# Fitting a minibinder to a marine sediment protein

The surface covered by the binder combines a helix bearing two phenylalanines, strands carrying basic and hydrophobic side chains, and neighbouring loops. It belongs to a pyridoxamine 5'-phosphate oxidase putative domain-containing protein from a marine sediment metagenome.

Target sequence: MSFEAFMKRACIQTAVYWNAPVAAEDGSNTFATPTEISCLWKDKITMMRDNDGKDIISKASVHVLEDIDEMGMLFLGTLADLSTAQKADPRKVSNAYEIKVFVKTPGRHLNGEFARRAML

Starting binder, 68 residues: MKLTKEEIIRYVHEKGQTIKLSDGIYITAAAQDEDGNVMVLVEDENLNVDVLTYKEMVDEYDVEEILN

Predicted structure:
């Protein structure tokens, strides 16, 4: 079983994903329409460094099957769990978290594939 | 302690639990293929990862604890 096939079988949870917000001319940040993605969500506190070398505390590690944006947001659940206003603005969702670091890690036996994780 | 393939799938895949192994290694994901073969994703505290068959996992590590 390939690593990709393994991860597809392992990622049985659903999260709502927003891409990074886009700055409008007025200086506000707006989010595009979110999508549902497959994931494996682990609530584990991890001390780590971000891409700038700064120490951060991650409250959760989320395995995903595709590259996602570090400035995006994740909510463990479905689109049906959210109102129209919440879908338009994840900052109105108490359990939506900004992605602090997105990590692609090669593994010893991943055959050139990567483990993809969003650290929240 | 020793866990069967069925217990690994029940705890990790179905219940979403993490299993602590010896040597600072953790099982964070598990899946079964069409032939009933179980594989596990293992990681260390530095987020290095590997994928092991059930046989490789039991040959290399001891199960220390089942975490929530």
């Amino acid at each position: 079983m390939s690593f990709e096939a393994f991860m597809k079988r392992a990622c049985i949870q659903t999260a709502v994903y927003w891409n990074a917000p886009v700055a409008a001319e007025d200086g506000s940040n707006t989010f595009a329409t979110p999508t549902e993605i497959s994931c494996l969500w682990k609530d584990k506190i991890t001390m780590m460094r971000d891409n700038d070398g700064k120490d951060i505390i991650s409250k959760a590690s989320v395995h995903v099957l595709e590259d996602i944006d570090e400035m995006g947001m994740l909510f463990l659940g479905t689109l049906a769990d959210l109102s129209t206003a919440q879908k338009a603005d994840p900052r109105k969702v108490s359990n939506a978290y900004e992605i602090k670091v997105f990590v692609k890690t090669p593994g010893r036996h991943l055959n050139g594939e990567f483990a993809r994780r969003a650290m929240l | 302690m020793k866990l069967t393939k069925e217990e690994i799938i029940r705890y990790v895949h179905e219940k979403g639990q993490t299993i602590k192994l010896s040597d600072g290694i953790y099982i964070t994901a598990a899946a079964q293929d069409e032939d009933g073969n179980v594989m596990v994703l293992v990681e260390d505290e530095n987020l290095n990862v590997d994928v092991l068959t059930y046989k490789e996992m039991v040959d290399e590590y001891d199960v220390e604890e089942i975490l929530n």

Every structure and every verdict on binding here comes from computation, not measurement. Each mutant is compared with the parent sequence, the best binder up to that point.

## The helix face and its surroundings

Binder V51, on strand 4, rests against target F3 and F6. What does V51L do?

Predicted binding is stronger, and the substitution is kept. Leucine touches both rings, and binder L47 gains contact with target M119. The longer side chain probably fills this hydrophobic patch better.

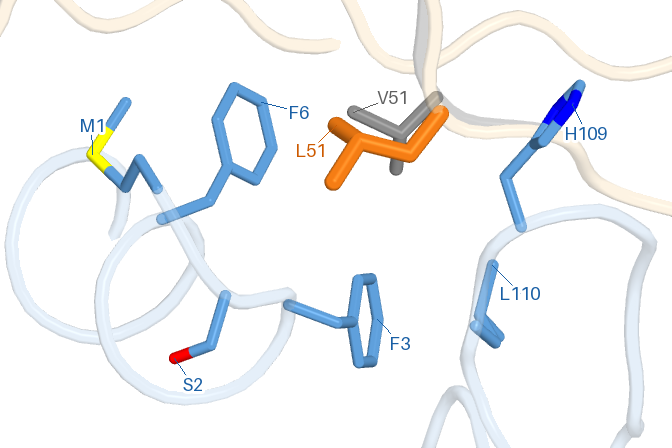
V51L, old side chain gray and new orange, with target residues including F3, F6 and H109 in blue. Dashes in these pictures mark polar contacts in a single prediction; the text counts only contacts that most of the models share.

Binder T28 and Q32 make backbone hydrogen bonds to target K42 and R9, respectively, while binder M39 touches target M1 and F6. How does T28V/Q32M/M39S fare?

This mutant brings a predicted gain and becomes the parent sequence. Both bonds persist, S39 retains only F6, and binder L47 stops packing against target R117. These contacts do not explain the gain.

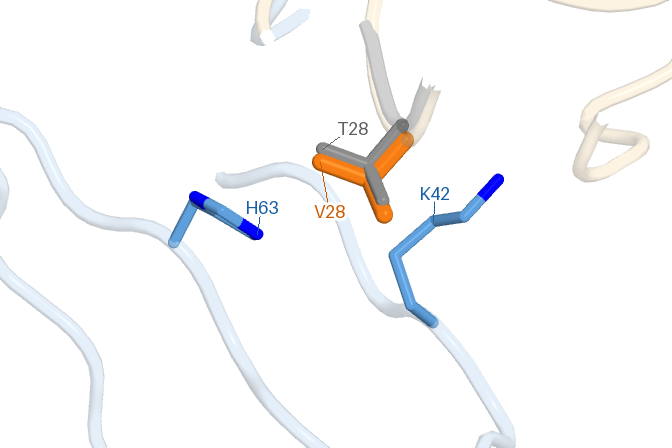
T28V beside target K42 and H63.

Binder L51 now touches target F3 and F6 and bonds through its backbone to target H109. What follows from the reversal L51V?

Predicted affinity decreases sharply. Valine keeps only F3, and binder L47 loses target M48. Leucine's extra reach appears to matter.

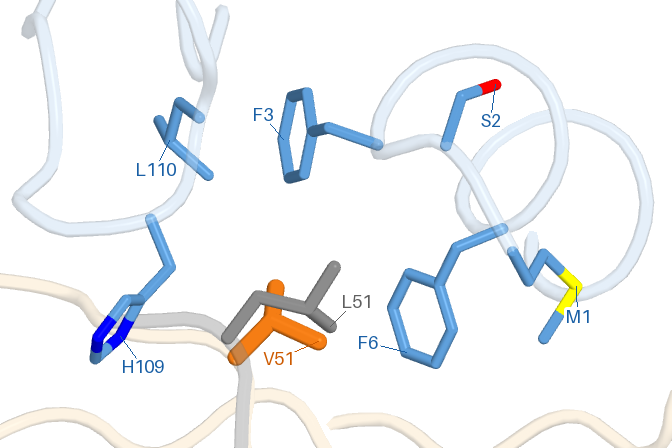
L51V near target F3, F6 and H109.

Binder V40, on strand 3, only grazes target F6. What is the effect of V40P?

The predicted effect is negative. Proline makes no lasting target contact and, lacking an amide hydrogen, may disturb the binder's sheet.

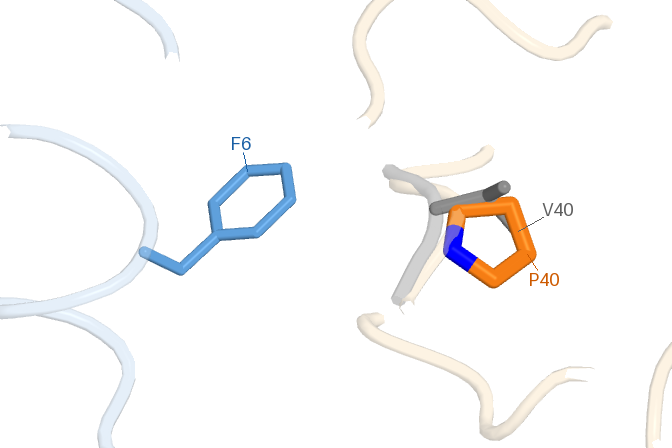
V40P with target F6.

Binder H13, in the helix, brushes target R9, A10 and I12; the binder backbone at V28 and M32 bonds to target K42 and R9. How does H13V/V28L/M32Y compare?

Predicted binding is much weaker. Both backbone bonds survive, but V13 has no stable contact, and binder T18, A31 and L51 lose interactions with target K42, R9 and H109, respectively. The binder may sit differently, though no single substitution can be blamed.

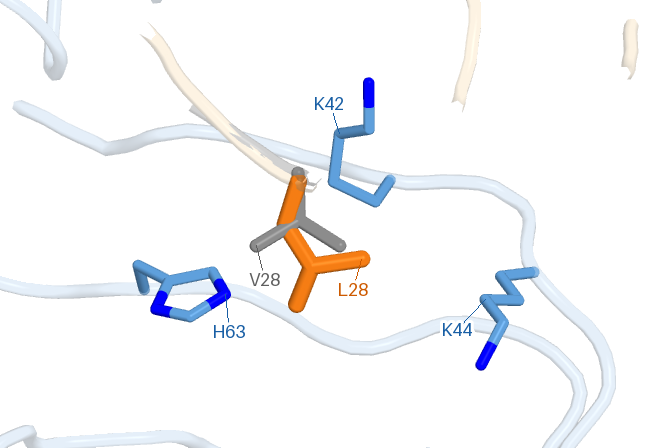
V28L near target K42, K44 and H63.

Binder H13 has those same light contacts, and loop residue D23 has no steady ones. What does H13Q/D23N do?

There is a predicted loss. Q13 bonds to the target R9 backbone and touches target I12, and binder V49 gains target L110. However, binder T18 loses its hydrogen bond to target K42, which may outweigh the additions.

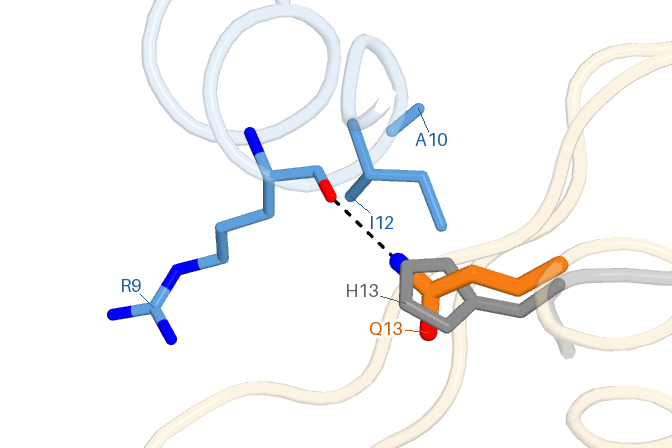
H13Q beside target R9, A10 and I12.

## The target's strands and adjoining loops

Binder T18 hydrogen-bonds to target K42, binder N37 skims target M1, and binder V49 lies loosely along target T105 to R108, L110, A115 and R117. What happens with T18Q/N37W/V49R?

The predicted loss is large. The mutant cannot be placed reliably on the target, so its contacts are unknown. One possibility is that arginine is too bulky and too positive for a site near two target arginines.

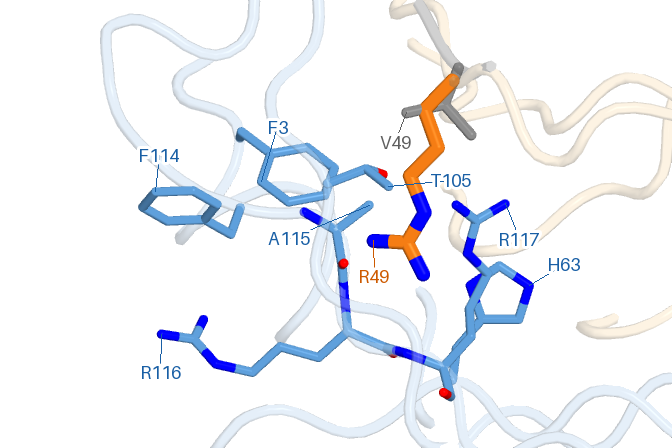
V49R laid onto the parent sequence's pose, near target T105, A115 and R117.

Neither binder I25, on strand 2, nor N46, in a loop, consistently touches the target. What comes of I25T/N46D?

Predicted affinity increases, and both substitutions carry forward. Neither new residue makes steady contact, but binder V49 gains a backbone-to-backbone hydrogen bond with target R108. The benefit may be indirect, through strand positioning or added negative charge near a basic surface.

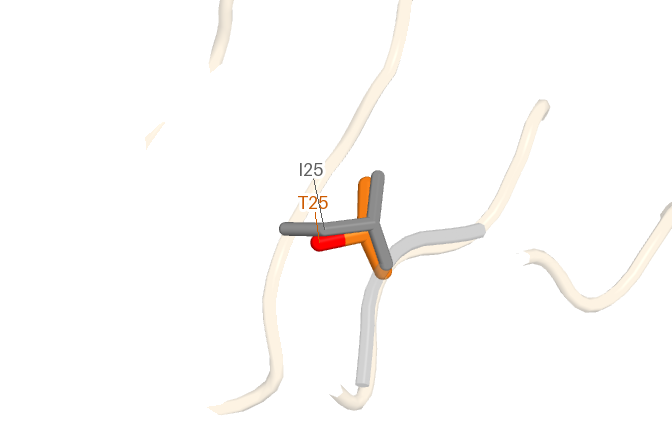
I25T, with no target residue close enough to draw.

Binder T18, on strand 1, still hydrogen-bonds to target K42. What does T18Q do alone?

It makes predicted binding weaker. Glutamine lies against K42 without the bond, suggesting that the shorter threonine places its oxygen better for the lysine.

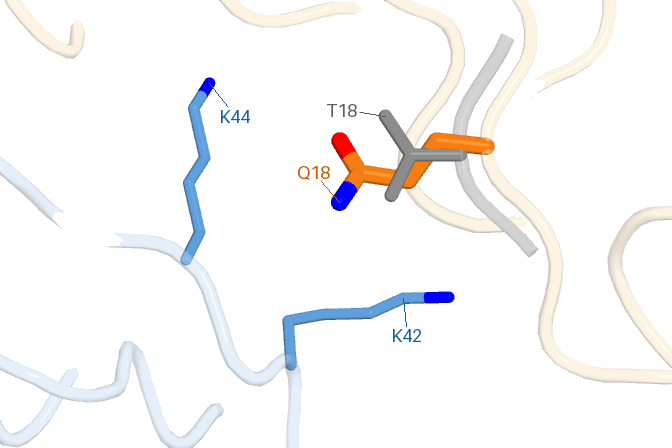
T18Q with target K42 and K44.

On binder strand 2, Y26 leans on target K44, A29 meets target F6, and A30 lightly touches target F6 and A10. How does Y26N/A29V/A30Y fare?

The predicted effect is strongly negative. N26 loses K44, V29 adds target L40 and H63, and Y30 adds nothing. Although binder V49 gains packing, binder G16, Q17 and T18 all lose their bonds to target K42. Extra bulk may push that segment away.

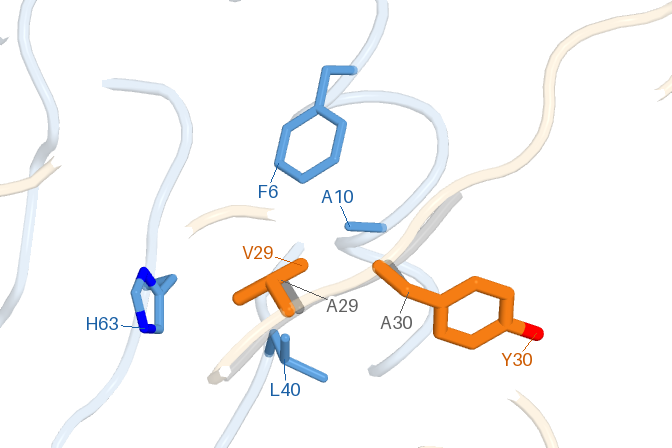
A29V/A30Y among target F6, A10, L40 and H63.

Binder V28 bonds through its backbone to target K42, and binder E34 just reaches target R9. What follows from V28D/E34R?

Predicted affinity decreases. D28 keeps the bond and adds a salt bridge to target K44, but R34 brings positive charge close to R9. Binder V49 and L51 also lose their backbone bonds to target R108. Repulsion and lost pairing plausibly outweigh the bridge.

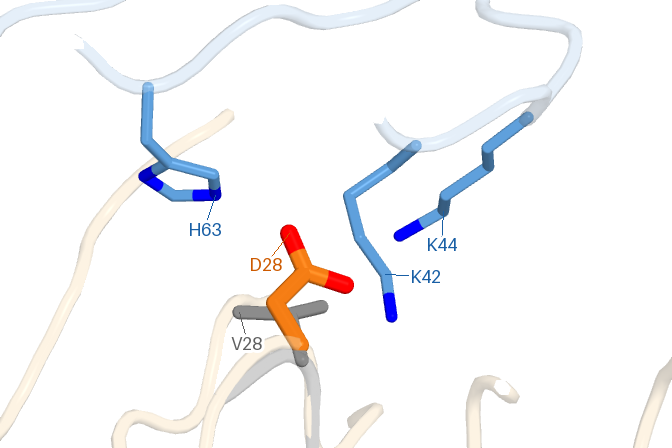
V28D near target K42, K44 and H63.

## The binder's sheet across helix and strands

Binder M32 holds target R9 through a backbone hydrogen bond. What does M32Y do alone?

Predicted binding is about the same, so the parent sequence stays. The bond remains, binder D33 adds another to R9, and binder H13 settles against target I12. The earlier loss with H13V/V28L/M32Y therefore probably involves the other substitutions.

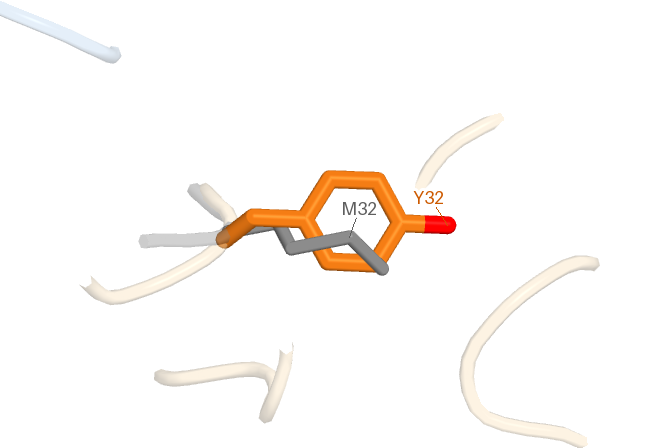
M32Y, with no target residue near enough to show.

Binder D33 touches target M1, and binder L41 touches target F3 and F6. Binder L47 contacts target M48 and makes a backbone bond to target R117. How does D33N/L41W/L47D compare?

A large predicted loss follows. N33 keeps M1, while W41 adds target L110, A115 and a hydrogen bond to H63. D47 trades leucine's contacts for a salt bridge to R117. Binder T18, E43 and V49 lose polar links to target K42, K44 and R108, respectively, perhaps because tryptophan shifts the sheet or position 47 no longer anchors it.

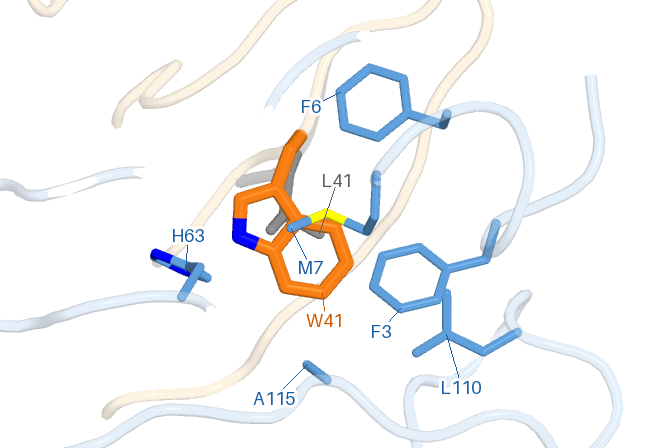
L41W among target F3, F6, H63, L110 and A115.

Binder Q17 and M32 make backbone bonds to target K42 and R9. What is the effect of Q17N/M32F?

Predicted affinity is essentially unchanged, and the mutant is not kept. Both bonds persist, although binder E43 loses its bridge to target K44. These positions probably tolerate change because they interact through the main chain.

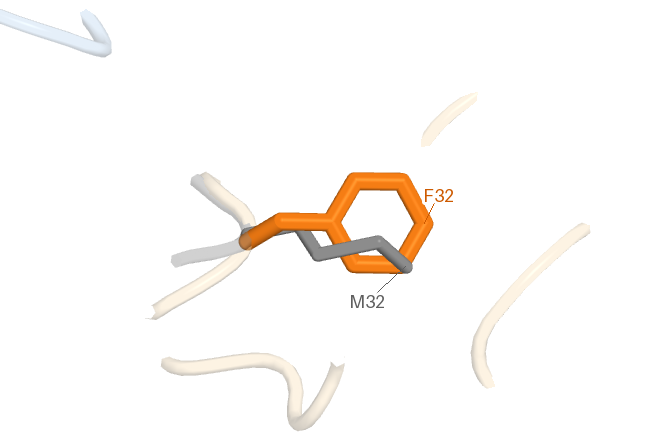
M32F, with no target residue within drawing range.

Binder E43 forms salt bridges with target K44 and R117. Binder L51 touches target F3 and F6 and pairs with the target R108 backbone. What happens with E43R/L51F?

Predicted binding is far weaker. F51 adds target S2 and H109, but R43 loses both bridges and sits against the like-charged R117. Binder T18 and V28 release target K42, and binder L47 leaves target M48. Charge reversal is the likely cause, though phenylalanine is untested alone.

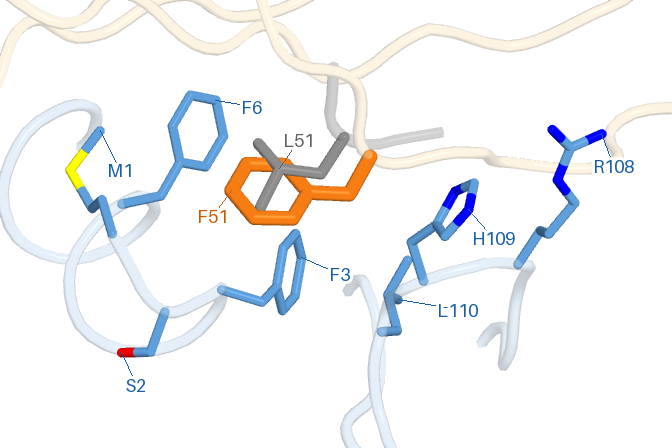
L51F near target S2, F3, F6, R108 and H109.

Binder S39 touches target F6, while binder L47 contacts target M48 and bonds to target R117. What does S39G/L47F do?

Predicted affinity decreases steeply. G39 only grazes target M1 and F6; F47 keeps the bond but exchanges M48 for packing against target T46, R117 and M119. Binder L41, E43 and V49 lose links to target F3, K44 and R108, respectively. Glycine may loosen strand 3, or the ring may displace strand 4.

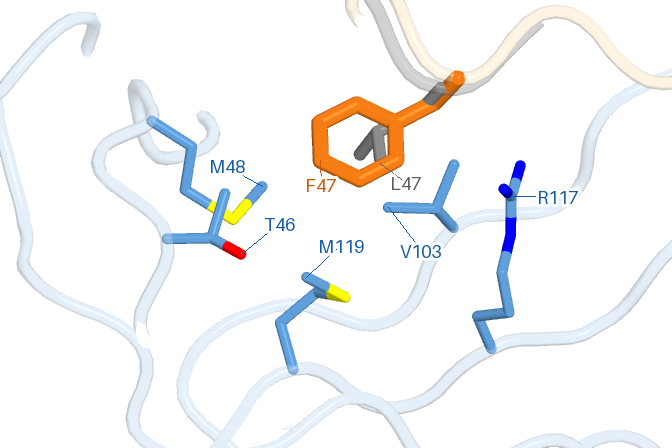
L47F among target T46, M48, R117 and M119.

## The whole interface

The best design is the I25T/N46D mutant, which carries I25T/T28V/Q32M/M39S/N46D/V51L relative to the start. Its predicted binding is much stronger than the starting binder's, and its interface is modelled with confidence.

Final sequence: MKLTKEEIIRYVHEKGQTIKLSDGTYIVAAAMDEDGNVSVLVEDEDLNVDLLTYKEMVDEYDVEEILN

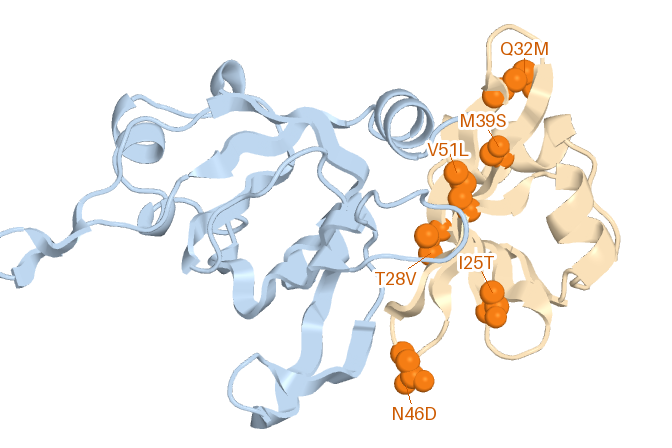
The final complex, target pale blue and binder pale orange, with side chains that differ from the start as orange spheres.

The predictions favor leucines at binder positions 41 and 51 against target F3 and F6, with small side chains at binder 29, 31 and 39 around F6. They also favor a polar network around this patch. Binder T18 and the backbone at 16, 17 and 28 hold target K42, and acidic binder E43 pairs with target K44 and R117. The binder backbone at 49 and 51 pairs with target R108, while binder D50 bonds to target H109. Binder Y26 and L47 supply packing against target K44 and M48.

Binder position 32 accepts aromatic rings, and 17 accepts asparagine. The predictions disfavor valine at 51, proline at 40 and glutamine at 18. On the less certain evidence of combined substitutions, they also disfavor arginine at 34, 43 or 49, added bulk at 29, 30 or 41, glycine at 39, and aspartate or phenylalanine at 47. Preserving the bonds to target K42 and R108 appears to matter more than adding contacts.